# Side-chain changes in a nanobody designed against elongation factor 1-beta

A protein surface that mixes carboxylates with small aliphatic groups poses a chemical problem: a binder must cover the nonpolar atoms without stripping water from charged groups or backbone amides that it cannot pair. The target here, elongation factor 1-beta from Methanomicrobiaceae, is small and acidic and presents such a surface. Nothing was tested at the bench; all structures and effects on binding are a model's predictions.

Target sequence: MGDVAVIFKVMPESPEVDLEALKATIKELLPGTQDIQVEPIGFGLSALKMIIVVPDGEGTPEDAEASLKAIEGVESAEIESVTLT

Starting nanobody: AVQLQASGGGFVQPGGSLRLSCAASGFNFRYFGTGWFRQAPGKEREFVSAIVGKDGSTYYADSVKGRFTISRDNSKNTVYLQMNSLRAEDTATYYCARNRGWDSDDVSDEDEYPVWGQGTQVTVSS

The two are predicted to dock like this:
């Protein structure tokens, strides 16, 4: 079993981005999403930190990264760690 | 099935060189570090070298520093171990293994490597 757990940090474009709607969009787009936590950064801005499990051979961390970056309201998406599960 | 393949072993005289290859398929190879370990008959397996997936940092056991060089080619999903100035004590079966994480704290710890390739024999003798 070679599933890959990827921790992403997603930055919304602005404090006005609806974080609950963004979470819902991420979960719909990436069903392997396990946990989305809101991390306040300051100045009204929060990051989303999440674990996304990518089954070995069925996708890549880059595919998930690209999907996150394509979401309306997302400023950036960065991989923080990659681990075999 | 394990999809790491170590190759390039052989018989060589002291002072000689060999290049070992560790090819991976079906993996997101660039994300995970690769380690080389070796085991001589009657001895415990020991750490030789590792390359970290995240930033390509390299590590070497003291016994091989200055003689061995680890490198990788992500386009070919392959890690290499260039072994120069070989000595009789380098005789062993060499194994490559995939680290569980992209930025491991202890690259020499066998427990951090869940996936192992088949070994390749290196024999250094006059």
């Amino acid at each position: 079993m070679g599933d890959v757990a990827v921790i992403f940090k997603v930055m919304p474009e602005s404090p006005e981005v609806d974080l609950e709607a963004l979470k819902a969009t991420i979960k719909e787009l990436l069903p392997g999403t396990q946990d989305i936590q809101v991390e306040p950064i300051g100045f009204g801005l929060s990051a989303l930190k999440m674990i996304i499990v990518v089954p070995d051979g069925e996708g890549t961390p880059e595919d998930a990264e690209a999907s996150l970056k394509a979401i309306e309201g997302v400023e950036s998406a960065e991989i923080e760690s990659v681990t075999l599960t | 099935a394990v999809q790491l393949q170590a190759s390039g072993g052989g018989f060589v005289q002291p002072g000689g060189s060999l290049r070992l290859s560790c090819a991976a398929s079906g993996f997101n190879f660039r994300y995970f570090g690769t380690g080389w370990f070796r085991q001589a008959p009657g001895k415990e397996r020991e750490f030789v070298s590792a390359i970290v997936g995240k930033d390509g940092s390299t590590y070497y056991a003291d016994s091989v520093k200055g003689r061995f060089t680890i490198s990788r080619d992500n386009s070919k999903n392959t890690v290499y171990l260039q072994m120069n100035s070989l000595r009789a004590e380098d005789t062993a079966t060499y194994y490559c293994a995939r680290n569980r994480g992209w930025d491991s704290d202890d690259v020499s710890d066998e427990d951090e490597y869940p996936v192992w390739g088949q070994g390749t024999q290196v024999t250094v003798s006059s």

Residues are numbered sequentially along each chain, not by an antibody scheme. Target residues are labelled as such, and all others belong to the binder. Each round changes the incumbent, the best design so far, and is judged against it.

## Round 1: Asn28Ser

Asn28Ser, in CDR1, is predicted to be neutral. Neither the starting design nor the variant can be placed reliably on the target, so there are no contacts by which to compare the amide with the smaller hydroxyl. The starting design remains the incumbent.

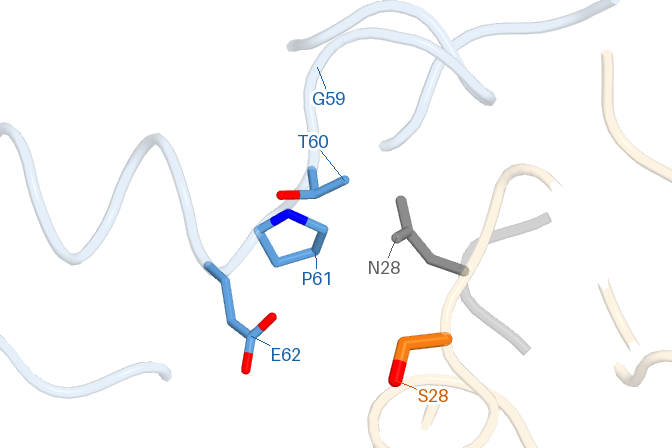
Asn28Ser is shown with the old side chain in gray, the new one in orange, and target Gly59, Thr60, Pro61 and Glu62 in blue. Only one of the repeated predictions is pictured each time, with dashes for its possible hydrogen bonds; the discussion ignores those that don't recur across predictions.

## Round 2: Asn28Ser/Arg100Lys/Gly101Lys

The combination Asn28Ser/Arg100Lys/Gly101Lys is predicted to be beneficial, and all three changes are carried forward. A defined binding mode now appears. In CDR3, Lys100 forms a main-chain hydrogen bond with the backbone of target Leu84, and Lys101 grazes target Val82 and Thr83 on the same strand. Ser28 has no consistent partner. Added positive charge may suit the acidic target, but no single change can be credited.

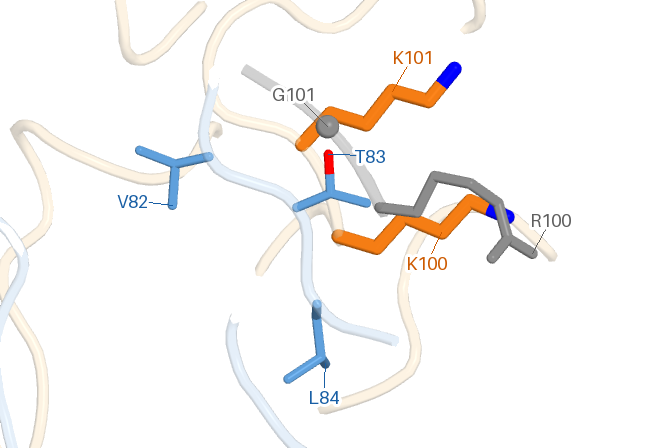
Arg100Lys and Gly101Lys are shown with target Val82, Thr83 and Leu84.

## Round 3: Gly26His

Gly26His is predicted to be deleterious and is discarded. Gly26, in CDR1, lightly touches target Gly57 in a loop, whereas the histidine variant has no reliable placement. This close approach may leave little room for a ring, or may need glycine's backbone freedom.

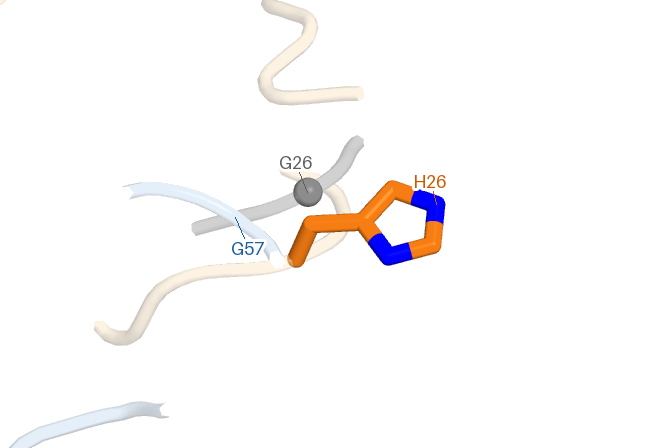
Gly26His is shown with target Gly57.

## Round 4: Trp102Phe

The CDR3 change Trp102Phe is predicted to be strongly deleterious, so the incumbent stands. Trp102 lies against target Ile79, Glu80, Ser81 and Val82, and its backbone hydrogen-bonds to that of target Val82. With phenylalanine, the complex is no longer well defined. Aromatic character alone seems insufficient, perhaps because the larger indole is needed to cover this stretch of strand.

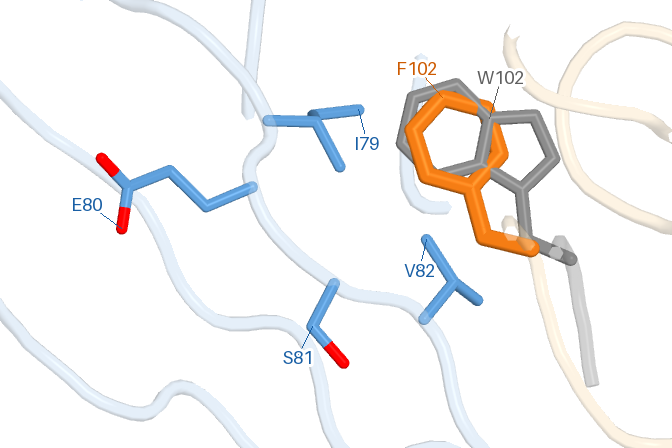
Trp102Phe is shown with target Ile79, Glu80, Ser81 and Val82.

## Round 5: Tyr31Met

Tyr31Met is predicted to be beneficial and enters the incumbent. In CDR1, Tyr31 rests on target Pro61 and Glu62 in the helix and target Ile79 and Val82 in the strand. Methionine keeps all but the valine contact. The gain therefore does not reflect new partners; a flexible thioether may simply fit between helix and strand more easily than a rigid phenol.

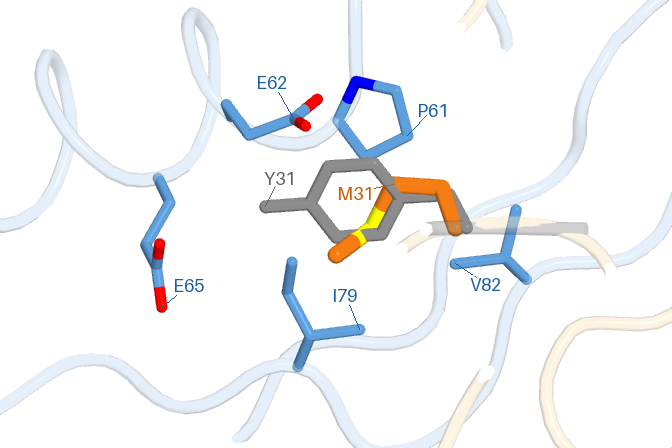
Tyr31Met is shown with target Pro61, Glu62, Glu65, Ile79 and Val82.

## Round 6: Lys100Leu

For Lys100Leu, the predicted effect is strongly deleterious, and lysine is kept. Lys100 pairs with target Leu84 backbone to backbone, while the variant lacks a dependable binding mode. Leucine could form the same bond, so that contact does not explain the loss. A branched, nonpolar side chain may be poorly suited to these acidic surroundings.

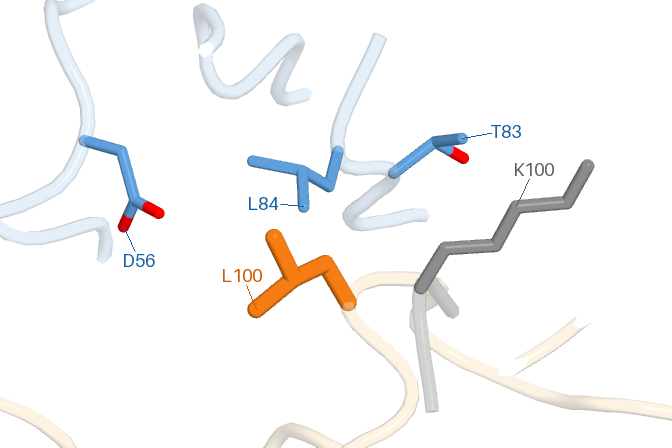
Lys100Leu is overlaid on the earlier design's pose, with target Asp56, Thr83 and Leu84.

## Round 7: Arg30Tyr/Met31Leu/Phe32Asn

Together, Arg30Tyr/Met31Leu/Phe32Asn are predicted to be strongly deleterious, and none is retained. In the incumbent, Arg30 forms a salt bridge with target Glu62, Met31 contacts target Pro61, Glu62 and Ile79, and Phe32 covers target Val4 and Val82. The variant cannot be positioned with confidence. Placing a polar amide against valines is a plausible cost, but the three changes are not separated.

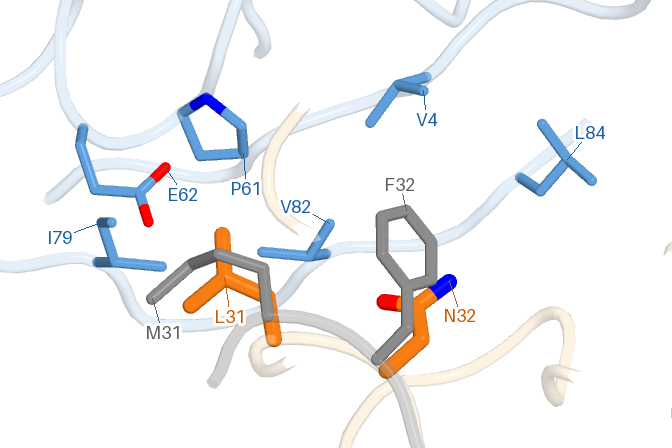
Met31Leu and Phe32Asn are overlaid on the earlier design's pose, with target Val4, Pro61, Glu62, Ile79, Val82 and Leu84.

## Round 8: Gly53Ala

Gly53Ala, in CDR2, is predicted to be beneficial and is adopted. Neither residue touches the target consistently, so contacts do not account for the result. Alanine may act indirectly by restricting the binder's backbone or improving its internal packing.

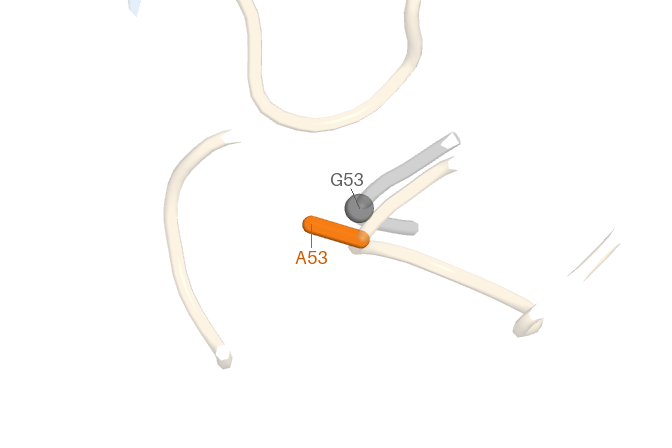
Gly53Ala is shown with no target residue near enough to be drawn.

## Round 9: Phe32Trp

Enlarging the ring through Phe32Trp is predicted to be strongly deleterious, leaving the incumbent unchanged. Phe32 now sits on an aliphatic patch formed by target Val4, Val82 and Leu84. The tryptophan variant has no convincing orientation on the target, which suggests that the indole is too large or poorly shaped for this patch.

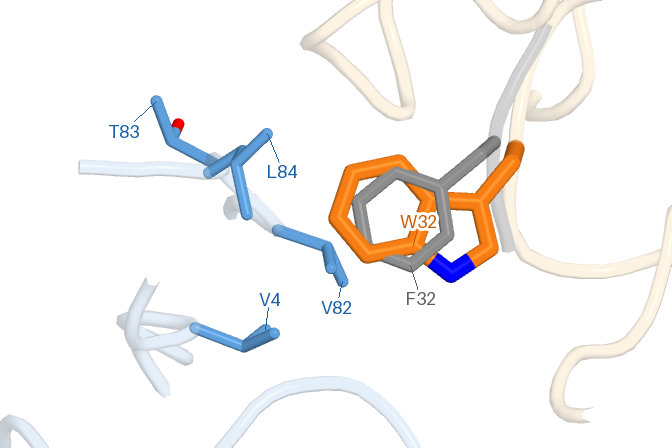
Phe32Trp is shown with target Val4, Val82, Thr83 and Leu84.

## Round 10: Phe32Leu

Phe32Leu is also predicted to be strongly deleterious and is dropped. Leucine still reaches target Val82 and Leu84 but loses target Val4, and the binder shifts. Phe27 comes to lie against target Val4 and Asp56, while target Glu62 loses both a hydrogen bond from Ser28 and its packing with Met31. With larger and smaller hydrophobic residues both disfavored, the patch appears to select for the shape of a phenyl ring.

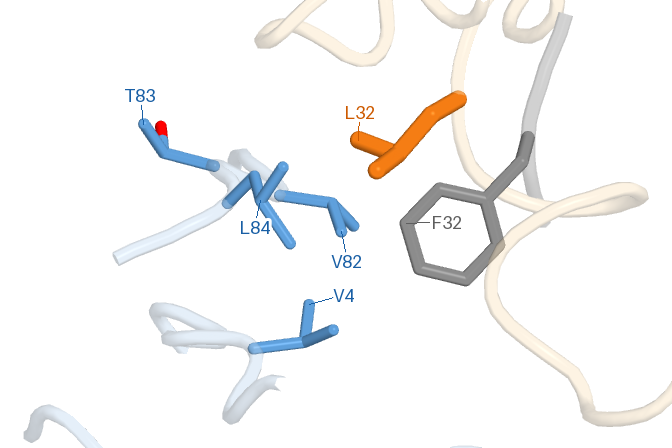
Phe32Leu is shown with target Val4, Val82, Thr83 and Leu84.

## Round 11: Pro114Ser

Near the end of CDR3, Pro114Ser is predicted to be strongly deleterious, so proline stays. Its ring leans on target Leu84, and with serine the binding mode becomes uncertain. The change removes both nonpolar surface and a backbone constraint that may hold the loop in shape.

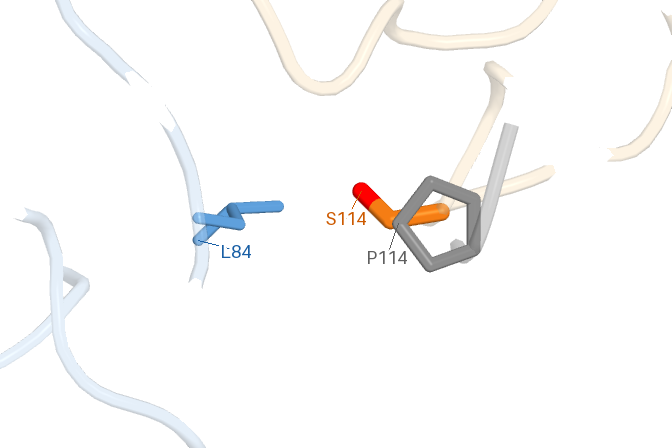
Pro114Ser is shown with target Leu84.

## Round 12: Arg98Pro

Arg98Pro is predicted to be strongly deleterious and is not kept. Arg98, at the base of CDR3, forms a salt bridge with target Asp56; the variant yields no reliable complex. Proline cannot pair with a carboxylate and also lacks a backbone NH, so lost charge and local distortion may both contribute.

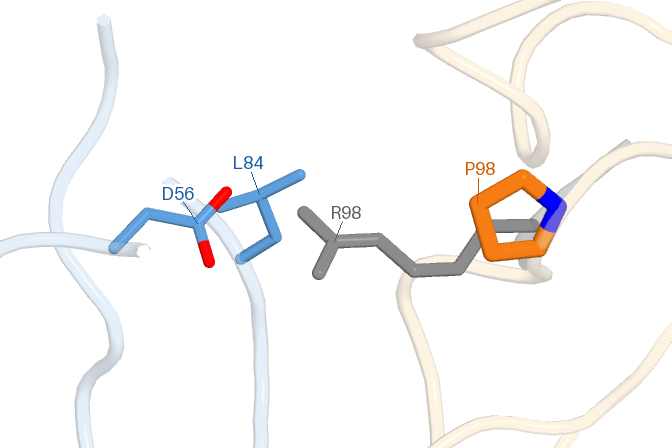
Arg98Pro is overlaid on the earlier design's pose, with target Asp56 and Leu84.

## Round 13: Val115Ile

Val115Ile adds just one carbon to CDR3, yet is predicted to be strongly deleterious, and valine is retained. Val115 brushes target Leu84, whereas isoleucine brushes target Asp56, and Phe32 loses its contact with target Leu84. The extra bulk may disturb neighboring packing, although these modest differences only partly explain so large a penalty.

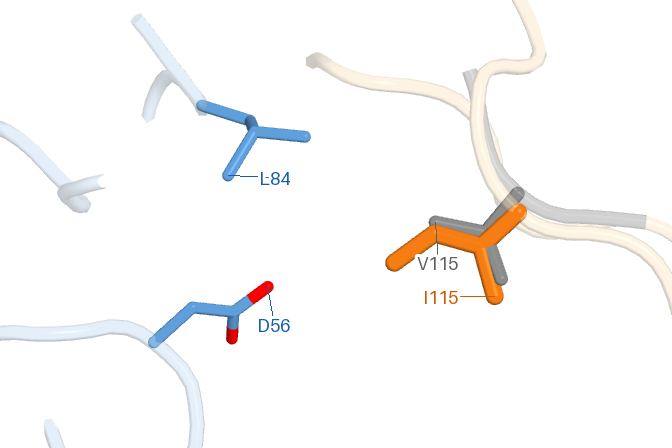
Val115Ile is shown with target Asp56 and Leu84.

## Round 14: Trp102Lys

The prediction for Trp102Lys is strongly deleterious, and the incumbent is unchanged. Tryptophan's packing along target Ile79 to Val82 and its backbone hydrogen bond give way to an ill-defined complex. Lysine could in principle pair with target Glu80, but charge apparently cannot replace a broad, flat ring.

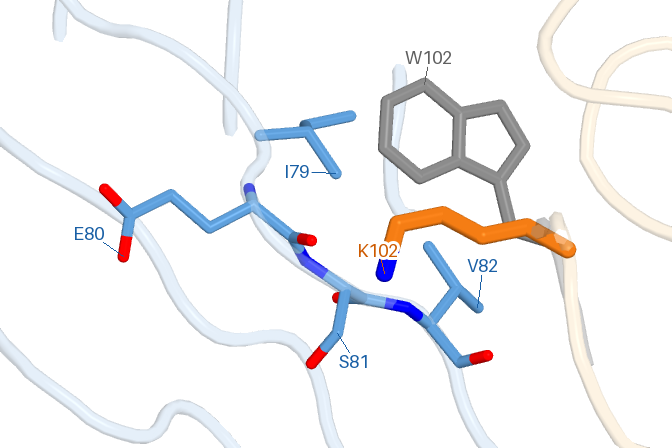
Trp102Lys is overlaid on the earlier design's pose, with target Ile79, Glu80, Ser81 and Val82.

## Round 15: Lys100Tyr/Trp102Met/Val115Met

Lys100Tyr/Trp102Met/Val115Met is predicted to be strongly deleterious and is set aside. All three original residues meet the same strand: Lys100 and Trp102 bond to the backbone of target Leu84 and Val82, respectively, and Val115 skims target Leu84. No trustworthy placement remains in the variant. Each position has already been sensitive to a different single change, so any of them could contribute.

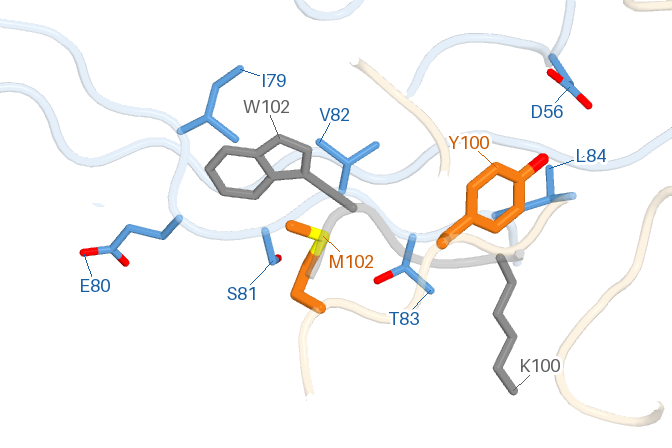
Trp102Met and Lys100Tyr are overlaid on the earlier design's pose, with target Asp56 and Ile79 through Leu84.

## Round 16: Arg30Gly

Arg30Gly is predicted to be beneficial and joins the incumbent. By this stage Arg30 makes only marginal contact with target Glu62, and glycine has no steady partner. The gains lie elsewhere in CDR1: the Gly26 backbone hydrogen-bonds to target Glu58, and Ser28 both pairs backbone to backbone with target Gly57 and rests on target Pro61. Meanwhile, Val2 loses target Asp56 and Pro114 loses target Leu84. Glycine may let CDR1 settle closer to the target loop, outweighing these losses.

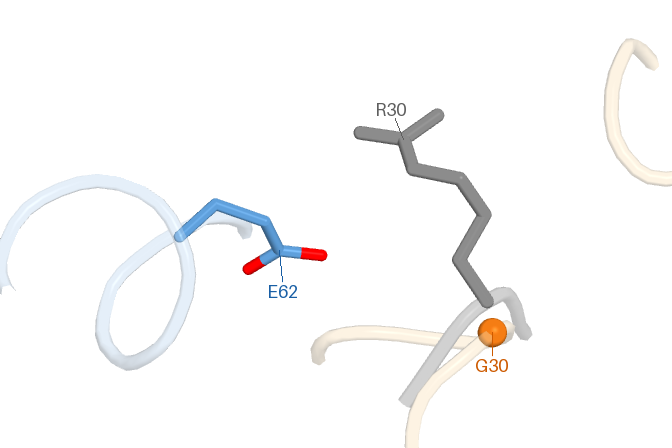
Arg30Gly is shown with target Glu62.

## Round 17: Trp102Ile

Trp102Ile is predicted to be strongly deleterious, so tryptophan remains. The indole still spans target Ile79 to Val82 in the incumbent, but the variant cannot be docked reliably. Hydrophobicity alone seems inadequate, as a short, branched side chain probably covers too little of the strand.

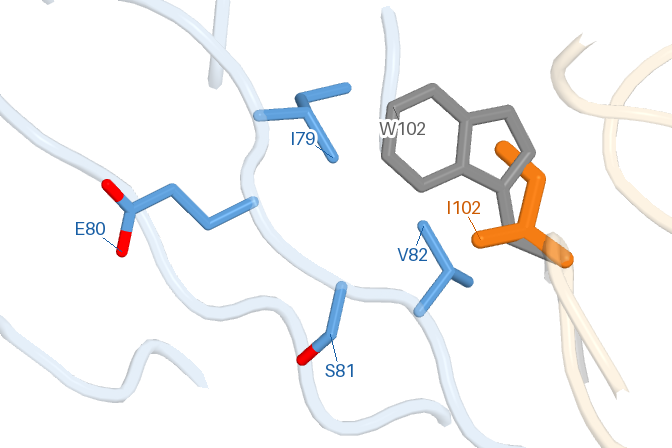
Trp102Ile is overlaid on the earlier design's pose, with target Ile79, Glu80, Ser81 and Val82.

## Round 18: Trp102Ser

Trp102Ser is likewise predicted to be strongly deleterious and is discarded. Serine retains the backbone atoms that bond to target Val82 but offers almost no packing surface, and no clear binding mode survives. The hydrogen bond probably depends on the indole holding this segment against the strand.

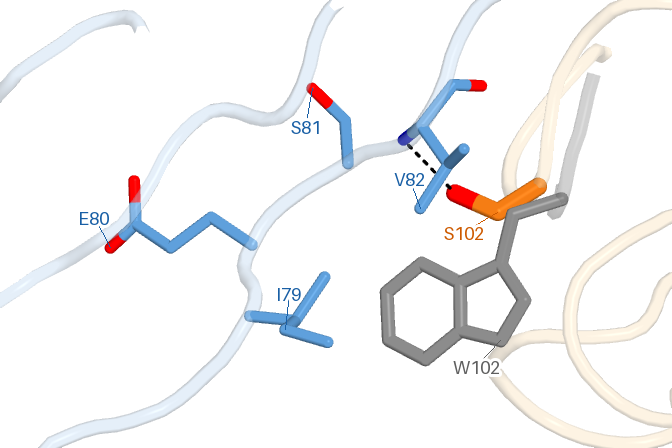
Trp102Ser is shown with target Ile79, Glu80, Ser81 and Val82.

## The resulting design and the target's preferences

The best design is the incumbent from round 16, carrying Asn28Ser/Arg30Gly/Tyr31Met/Gly53Ala/Arg100Lys/Gly101Lys. It is predicted to be far better than the starting design, although its interface is modelled with only moderate confidence.

Final nanobody: AVQLQASGGGFVQPGGSLRLSCAASGFSFGMFGTGWFRQAPGKEREFVSAIVAKDGSTYYADSVKGRFTISRDNSKNTVYLQMNSLRAEDTATYYCARNKKWDSDDVSDEDEYPVWGQGTQVTVSS

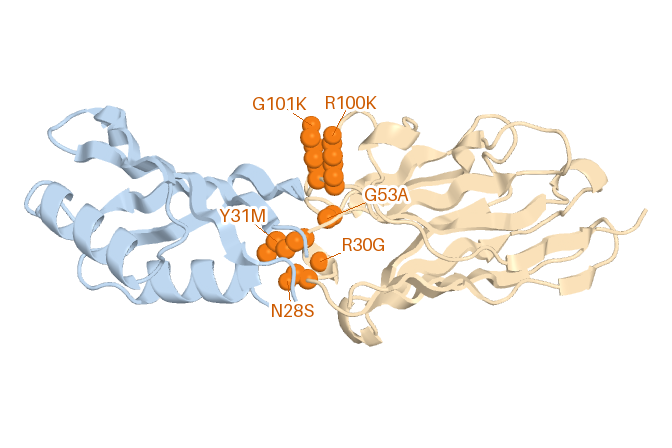
The whole final complex is shown with the target in pale blue, the binder in pale orange, and side chains that differ from the start as orange spheres.

The predictions favor a binder that combines backbone pairing along the target strand with closely fitted nonpolar side chains. Lys100 and Trp102 supply the main-chain hydrogen bonds, and the indole covers target Ile79 to Val82. Phenylalanine is preferred at position 32, over target Val4, Val82 and Leu84, and methionine is preferred to tyrosine at position 31, between helix and strand.

At the acidic loop and helix, the favored arrangement is polar. Arg98 pairs with target Asp56 while lying against target Leu84, and the Gly26 backbone bonds to target Glu58. Ser28 hydrogen-bonds to target Glu62 and to the backbone of target Gly57 and Gly59. Gly30, Ala53, Pro114 and Val115 are favored despite little or no direct contact in the final complex, possibly because they shape the loops.

The predictions argue against replacing Trp102, resizing Phe32, adding bulk at positions 26 or 115, or introducing proline at 98, leucine at 100 or serine at 114. They favor keeping the aromatic core and its backbone hydrogen bonds intact, with small residues where CDR1 approaches the target loop.